# Side-chain preferences of a nanobody against a bacterial BMC domain

A glutamate stands among the largely nonpolar side chains on one β-sheet face of the target, a bacterial BMC domain-containing protein. This face and an adjoining helix formed the site for a nanobody. All structures and binding effects here were model predictions, and experiments might show otherwise.

Target: MFALGFIETQGFTAVFEAIDSACKAANVEVIGKEKLGGGYVTVVIRGDVAAVKAAVEAGVAKVGGLGKLIAGHVIPRPSAAVLSLLPK

Starting nanobody: QVQLVESGGGLVQAGGSLRLSCAASGSVATILYMGWYRQAPGKERELVAAINLFVGGTYYADSVKGRFTISRDNAKNTVYLQMNSLKPEDTAVYYCAAKILFEPYDYWGQGTQVTVSS

Numbering runs sequentially along each chain, and residues belong to the nanobody unless assigned to the target. Each mutant was built on, and compared with, the best design so far, called the current lead.

## 1. Positions 30, 52 and 58

The first mutant had glycine in place of Thr30, glutamine in place of Asn52 and isoleucine in place of Thr58. Thr30 (CDR1) had rested on target Ala81 and Leu85. In CDR2, Asn52 had hydrogen-bonded to target Glu8 and Thr42, and Thr58 had grazed target Tyr40. Predicted affinity was lower. No reliable pose emerged, leaving the cause unresolved.

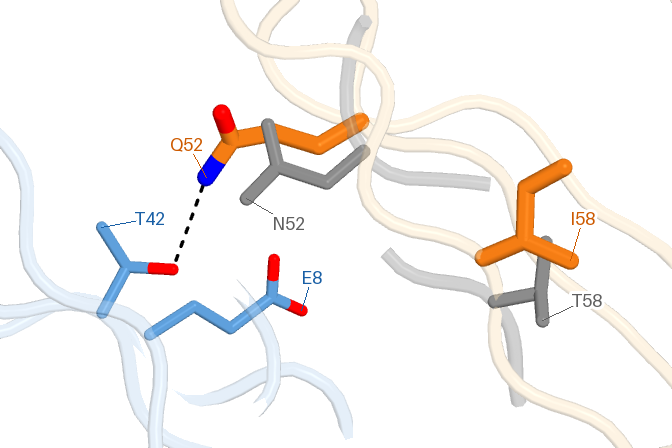
Swaps to Gln52 and Ile58 near target Glu8 and Thr42, with old side chains gray, new ones orange and target residues blue. Dashes in these pictures mark polar contacts in a single prediction; the description keeps to bonds found in a majority of the models.

## 2. Positions 33, 52 and 58

Threonine was put in place of Tyr33, arginine in place of Asn52 and valine in place of Thr58. Tyr33 (CDR1) had lain against target Leu36 and, like Asn52, hydrogen-bonded to target Glu8 and Thr42. The combination was predicted to be damaging. The nanobody could not be placed with confidence, perhaps because both polar partners had changed together.

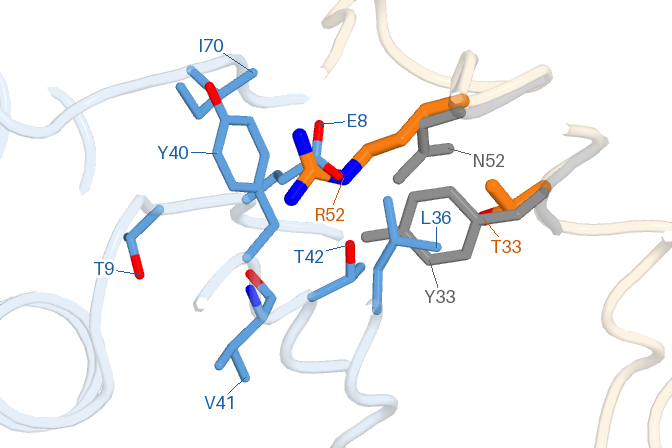
Swaps to Thr33 and Arg52, overlaid on the earlier pose near target Glu8, Leu36 and Thr42.

## 3. Position 32

Phenylalanine in place of Leu32, a CDR1 residue touching target Glu34, was predicted to be tolerated, leaving the lead unchanged. The ring additionally reached target Phe6 and Thr42, but losses elsewhere, including the hydrogen bond from Asn52 to target Glu8, may have offset this.

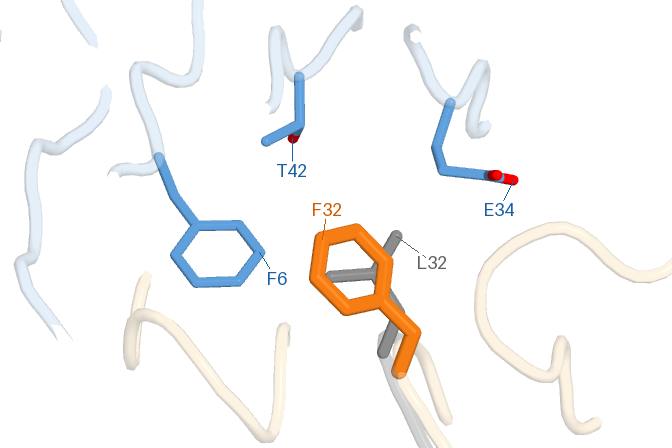
The swap to Phe32 beside target Phe6, Glu34 and Thr42.

## 4. Positions 32 and 103

Phenylalanine in place of Leu32 was now paired with leucine in place of Glu103, which had brushed target Leu85 from CDR3. Predicted affinity was higher, and this mutant became the current lead. Phe32 made the same contacts as before, while Leu103 made no persistent ones. Since Phe32 alone had been neutral, the difference pointed to position 103, where removing a charge beside a nonpolar helix may have helped.

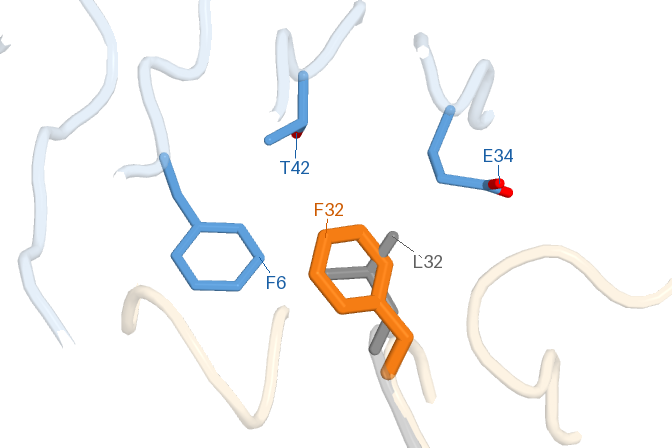
The swap to Phe32 with target Phe6, Glu34 and Thr42.

## 5. Position 30

Alanine was tried in place of Thr30, which sat against target Ala81 and Leu85. The swap was predicted to be damaging. Of these contacts only Leu85 remained, suggesting that the smaller side chain covered the helix less well in this background.

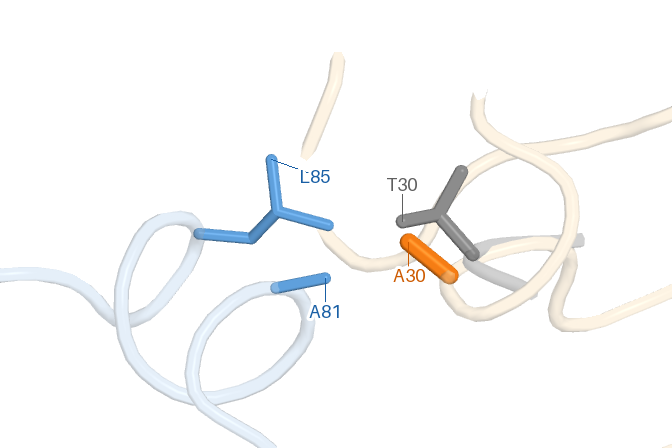
The swap to Ala30 near target Ala81 and Leu85.

## 6. Position 33

With asparagine in place of Tyr33, the partner of target Glu8, Leu36 and Thr42, predicted affinity fell. Asn33 still touched Leu36 but made neither hydrogen bond, probably for lack of reach. Leu47, Ala50 and Tyr59 also lost contact with target Leu36, and a new salt bridge from Lys99 to target Glu34 evidently did not compensate.

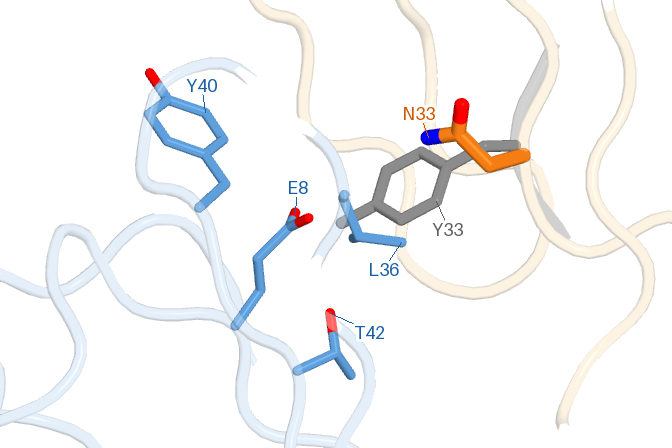
The swap to Asn33 among target Glu8, Leu36, Tyr40 and Thr42.

## 7. Positions 33 and 52

This mutant carried tryptophan in place of Tyr33 and valine in place of Asn52, both of which had hydrogen-bonded to target Glu8. It was predicted to be severely damaging, and no dependable complex was obtained. A bulkier ring and a nonpolar neighbour may have left the carboxylate covered without suitable partners.

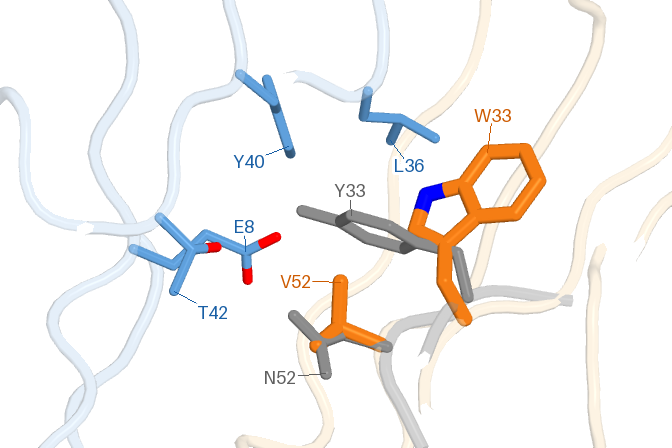
Swaps to Trp33 and Val52, overlaid on the earlier pose near target Glu8, Leu36 and Thr42.

## 8. Position 57

Serine was put in place of Gly57, a CDR2 residue that had only skimmed target Glu8, Ile70 and Ala71. The swap was predicted to be advantageous and entered the current lead. Ser57 hydrogen-bonded to target Glu8, although Asn52 lost its packing there. A small hydroxyl group probably supplied an extra donor without crowding the site.

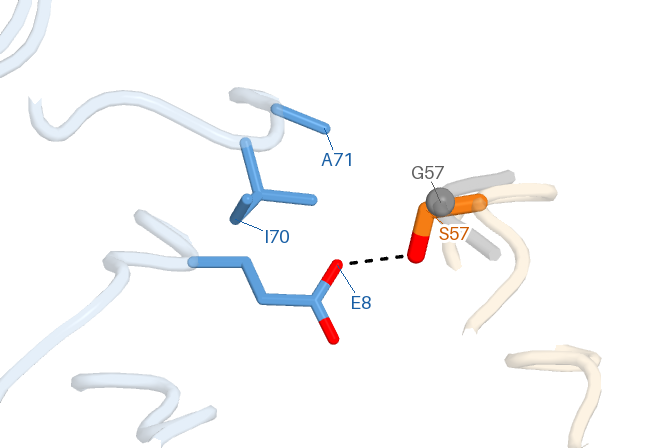
The swap to Ser57 beside target Glu8, Ile70 and Ala71.

## 9. Positions 29, 30 and 33

CDR1 received aspartate in place of Ala29, alanine in place of Thr30 and lysine in place of Tyr33. Ala29 had grazed target Ala81, Thr30 had touched target Leu85, and Tyr33 had bonded to target Glu8 and Thr42. Predicted affinity was far lower. Asp29 met target Ser79 and Lys99 paired with target Glu34, but Ala30 scarcely reached the helix. Lys33 touched target Leu36 without hydrogen bonding, so the tyrosine's lost bonds apparently went unreplaced.

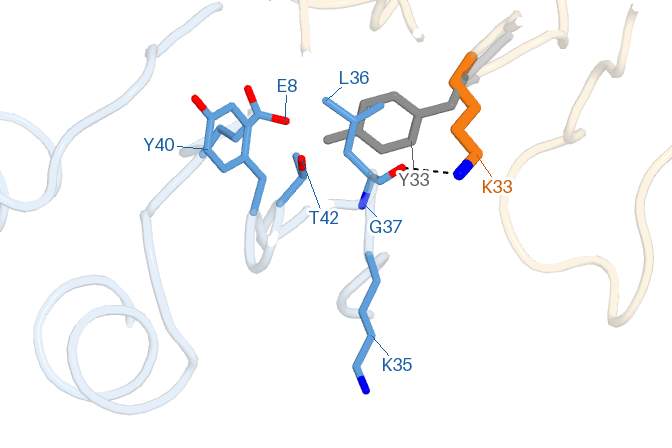
The swap to Lys33 among target Glu8, Lys35, Leu36 and Thr42.

## 10. Positions 29, 33 and 106

Aspartate in place of Ala29 and lysine in place of Tyr33 were combined with tyrosine in place of Asp106, a CDR3 residue with no lasting target contact. Predicted affinity rose, and all three swaps joined the current lead.

Asp29 now hydrogen-bonded to target Ser79, and Lys33 to the backbone of target Lys35 and Leu36. Asn52 gained a bond to target Thr42, and Lys99 again paired with target Glu34. This rearranged network plausibly made up for the tyrosine. Tyr106 made no steady contact, and the contrast with mutant 9 could have reflected keeping Thr30, replacing Asp106, or both.

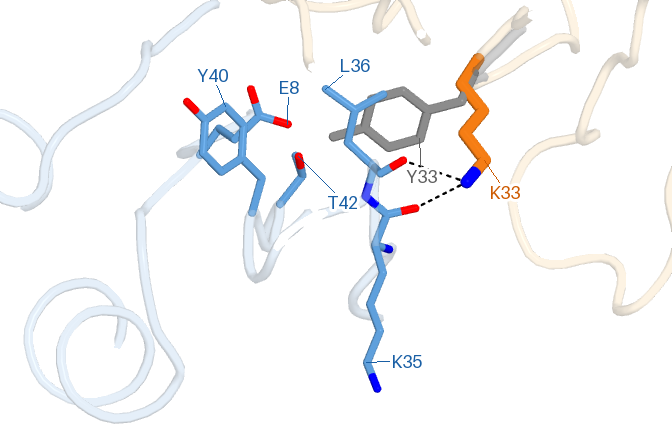
The swap to Lys33 with target Glu8, Lys35, Leu36 and Thr42.

## 11. Position 30

Serine was tested in place of Thr30, which by then contacted target Ala81, Val82 and Leu85. The result was a lower predicted affinity. Ser30 hardly touched these residues, and Asp29 lost its bond to target Ser79. Since serine kept the hydroxyl, threonine's methyl group was the likely source of the packing.

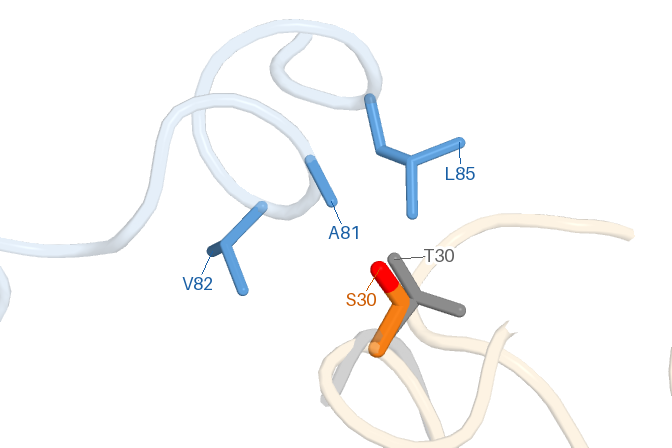
The swap to Ser30 near target Ala81, Val82 and Leu85.

## 12. Positions 57, 59 and 103

The swaps were asparagine in place of Ser57, lysine in place of Tyr59 and methionine in place of Leu103. Ser57 had bonded to target Glu8, Tyr59 (CDR2) had covered target Leu36, Gly37 and Gly38, and Leu103 had come to touch target Leu85. Together they were predicted to be highly damaging. The pose became uncertain, so no single swap could be blamed, although lysine would poorly mimic a flat ring lying over glycines.

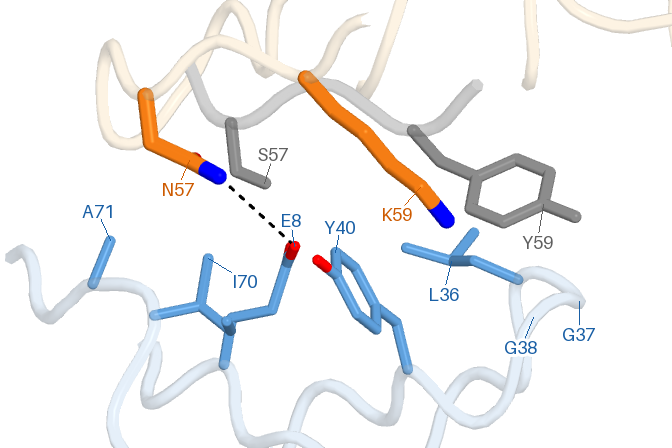
Swaps to Lys59 and Asn57 near target Glu8, Leu36, Gly37 and Gly38.

## 13. Position 101

Proline in place of Leu101, which lay against target Glu34, lowered predicted affinity sharply. That contact survived, but Ile100 took over from Leu103 at target Leu85. The modest contact changes hardly explained so large a loss; proline's backbone constraint may have strained CDR3.

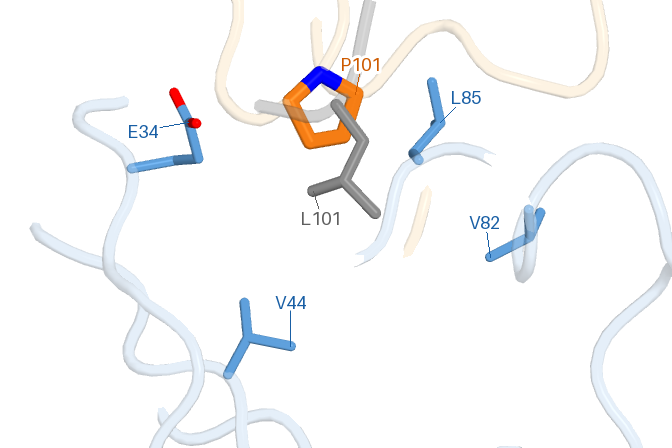
The swap to Pro101 near target Glu34, Val44, Val82 and Leu85.

## 14. Positions 29, 32 and 33

Serine was put in place of Asp29, leucine in place of Phe32 and tyrosine in place of Lys33. The outgoing residues had engaged, respectively, target Ser79, target Glu34 and Thr42, and target Lys35 and Leu36. Predicted affinity was much lower. Tyr33 regained its bonds to target Glu8 and Thr42, but Ser29 made no bond to Ser79 and Leu32 fell short of Thr42. Restoring the original residues at 32 and 33 apparently did not suit this altered background, though Ser29 may have shared responsibility.

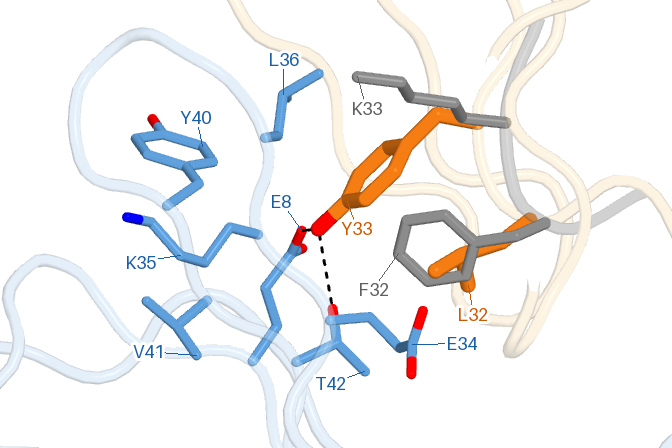
Swaps to Tyr33 and Leu32 among target Glu8, Glu34, Leu36 and Thr42.

## 15. Positions 29, 52 and 55

This mutant had glycine in place of Asp29, isoleucine in place of Asn52 and alanine in place of Val55. Asp29 had bonded to target Ser79 and Asn52 to target Glu8 and Thr42, while Val55 (CDR2) had rested on target Phe6 and Ala71. The set was predicted to be strongly damaging. No convincing pose was found, plausibly because hydrogen bonding and nonpolar bulk were removed together.

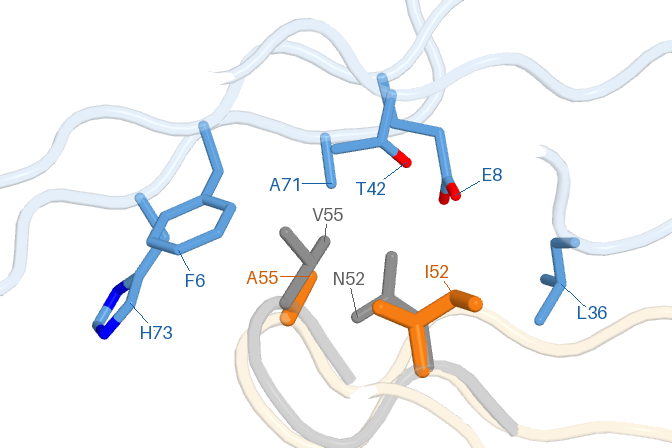
Swaps to Ile52 and Ala55, overlaid on the earlier pose near target Phe6, Glu8, Thr42 and Ala71.

## 16. Positions 59, 99 and 101

Valine in place of Tyr59 accompanied histidine in place of Lys99 and asparagine in place of Leu101. Tyr59 had spanned target Leu36 to Gly38, while Lys99 had formed a salt bridge with target Glu34 and Leu101 had leaned on it. Predicted affinity dropped steeply, and the binding mode was unresolved. Histidine, shorter and mostly uncharged, would be unlikely to preserve the salt bridge, but its effect was not isolated.

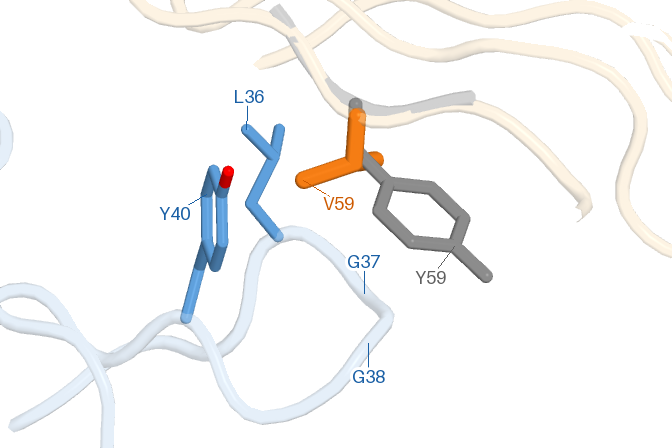
The swap to Val59, overlaid on the earlier pose near target Leu36, Gly37, Gly38 and Tyr40.

## 17. Positions 30, 53 and 100

Alanine was put in place of Thr30, glycine in place of Leu53 and leucine in place of Ile100. Thr30 had contacted target Ala81, Val82 and Leu85, Leu53 (CDR2) had no stable contact, and Ile100 (CDR3) had grazed target Glu34 and Leu85. The combination was predicted to be advantageous and became the current lead.

Ala30 retained target Ala81 and Val82, Leu100 settled against target Leu85, and Gly53 made no steady contact. Phe54 reached target Val82 and Phe32 reached target Lys35 and Leu36, although Asp29 and Lys33 each lost a hydrogen bond. Alanine alone had been unfavorable earlier, so the gain may have come from neighbours sharing coverage of the helix.

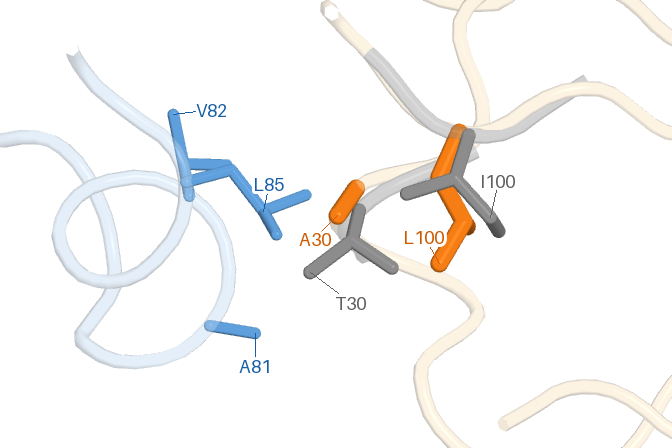
Swaps to Ala30 and Leu100 against target Ala81, Val82 and Leu85.

## 18. Position 30

Leucine in place of Ala30, which touched target Ala81 and Val82, was predicted to be damaging. Leu30 added target Leu85, but Leu100 lost that contact, Val55 lost target Glu8 and Tyr59 lost target Leu36. The larger side chain seemed to compete with Leu100 and shift the interface.

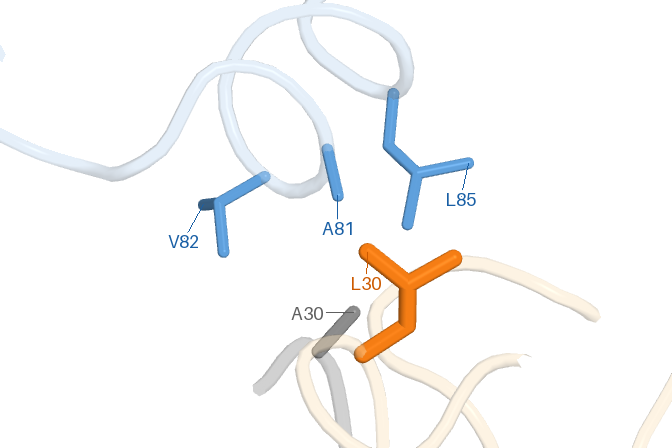
The swap to Leu30 against target Ala81, Val82 and Leu85.

## The resulting design and the target's preferences

Mutant 17 was the best design overall, with a confidently modelled interface and a predicted affinity far above that of the start. It carried Asp29, Ala30, Phe32, Lys33, Gly53, Ser57, Leu100, Leu103 and Tyr106.

Final nanobody: QVQLVESGGGLVQAGGSLRLSCAASGSVDAIFKMGWYRQAPGKERELVAAINGFVGSTYYADSVKGRFTISRDNAKNTVYLQMNSLKPEDTAVYYCAAKLLFLPYYYWGQGTQVTVSS

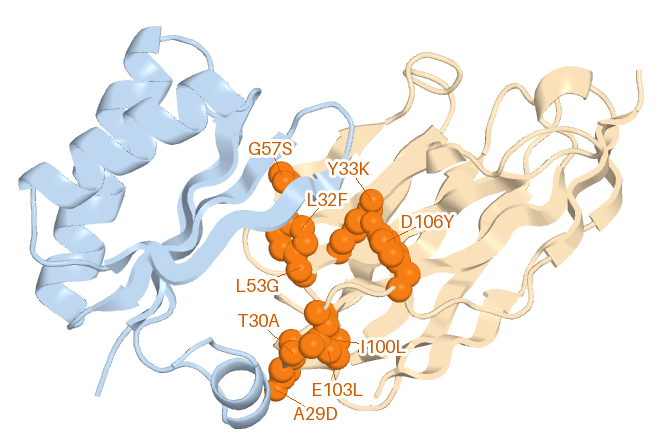
The final complex, with the target pale blue, the nanobody pale orange and side chains differing from the start as orange spheres.

The predictions favored compact polar partners for target Glu8, namely Asn52 and Ser57, and a lysine at 99 opposite target Glu34. Position 33 suited a long hydrogen-bond donor: tyrosine at first, or lysine when it reached the target backbone at Leu36.

Around this polar core they favored nonpolar cover. Phe32 lay across the sheet, Tyr59 covered target Leu36 and the adjacent glycines, and Phe54 and Val55 met target Phe6. Phe102 contacted target Ile31, Val44, Leu86 and Pro87 and made a backbone hydrogen bond with target Glu34, although neither it nor Phe54 was varied. The target helix was best served by leucines at 100 and 103 and a modest side chain at 30: threonine, or alanine when accompanied by Gly53 and Leu100.

The predictions argued against serine or leucine at 30, asparagine at 33 and proline at 101. Replacing Asn52 or Tyr59 also appeared risky: every such mutant lost a reliable pose, though always with other swaps present.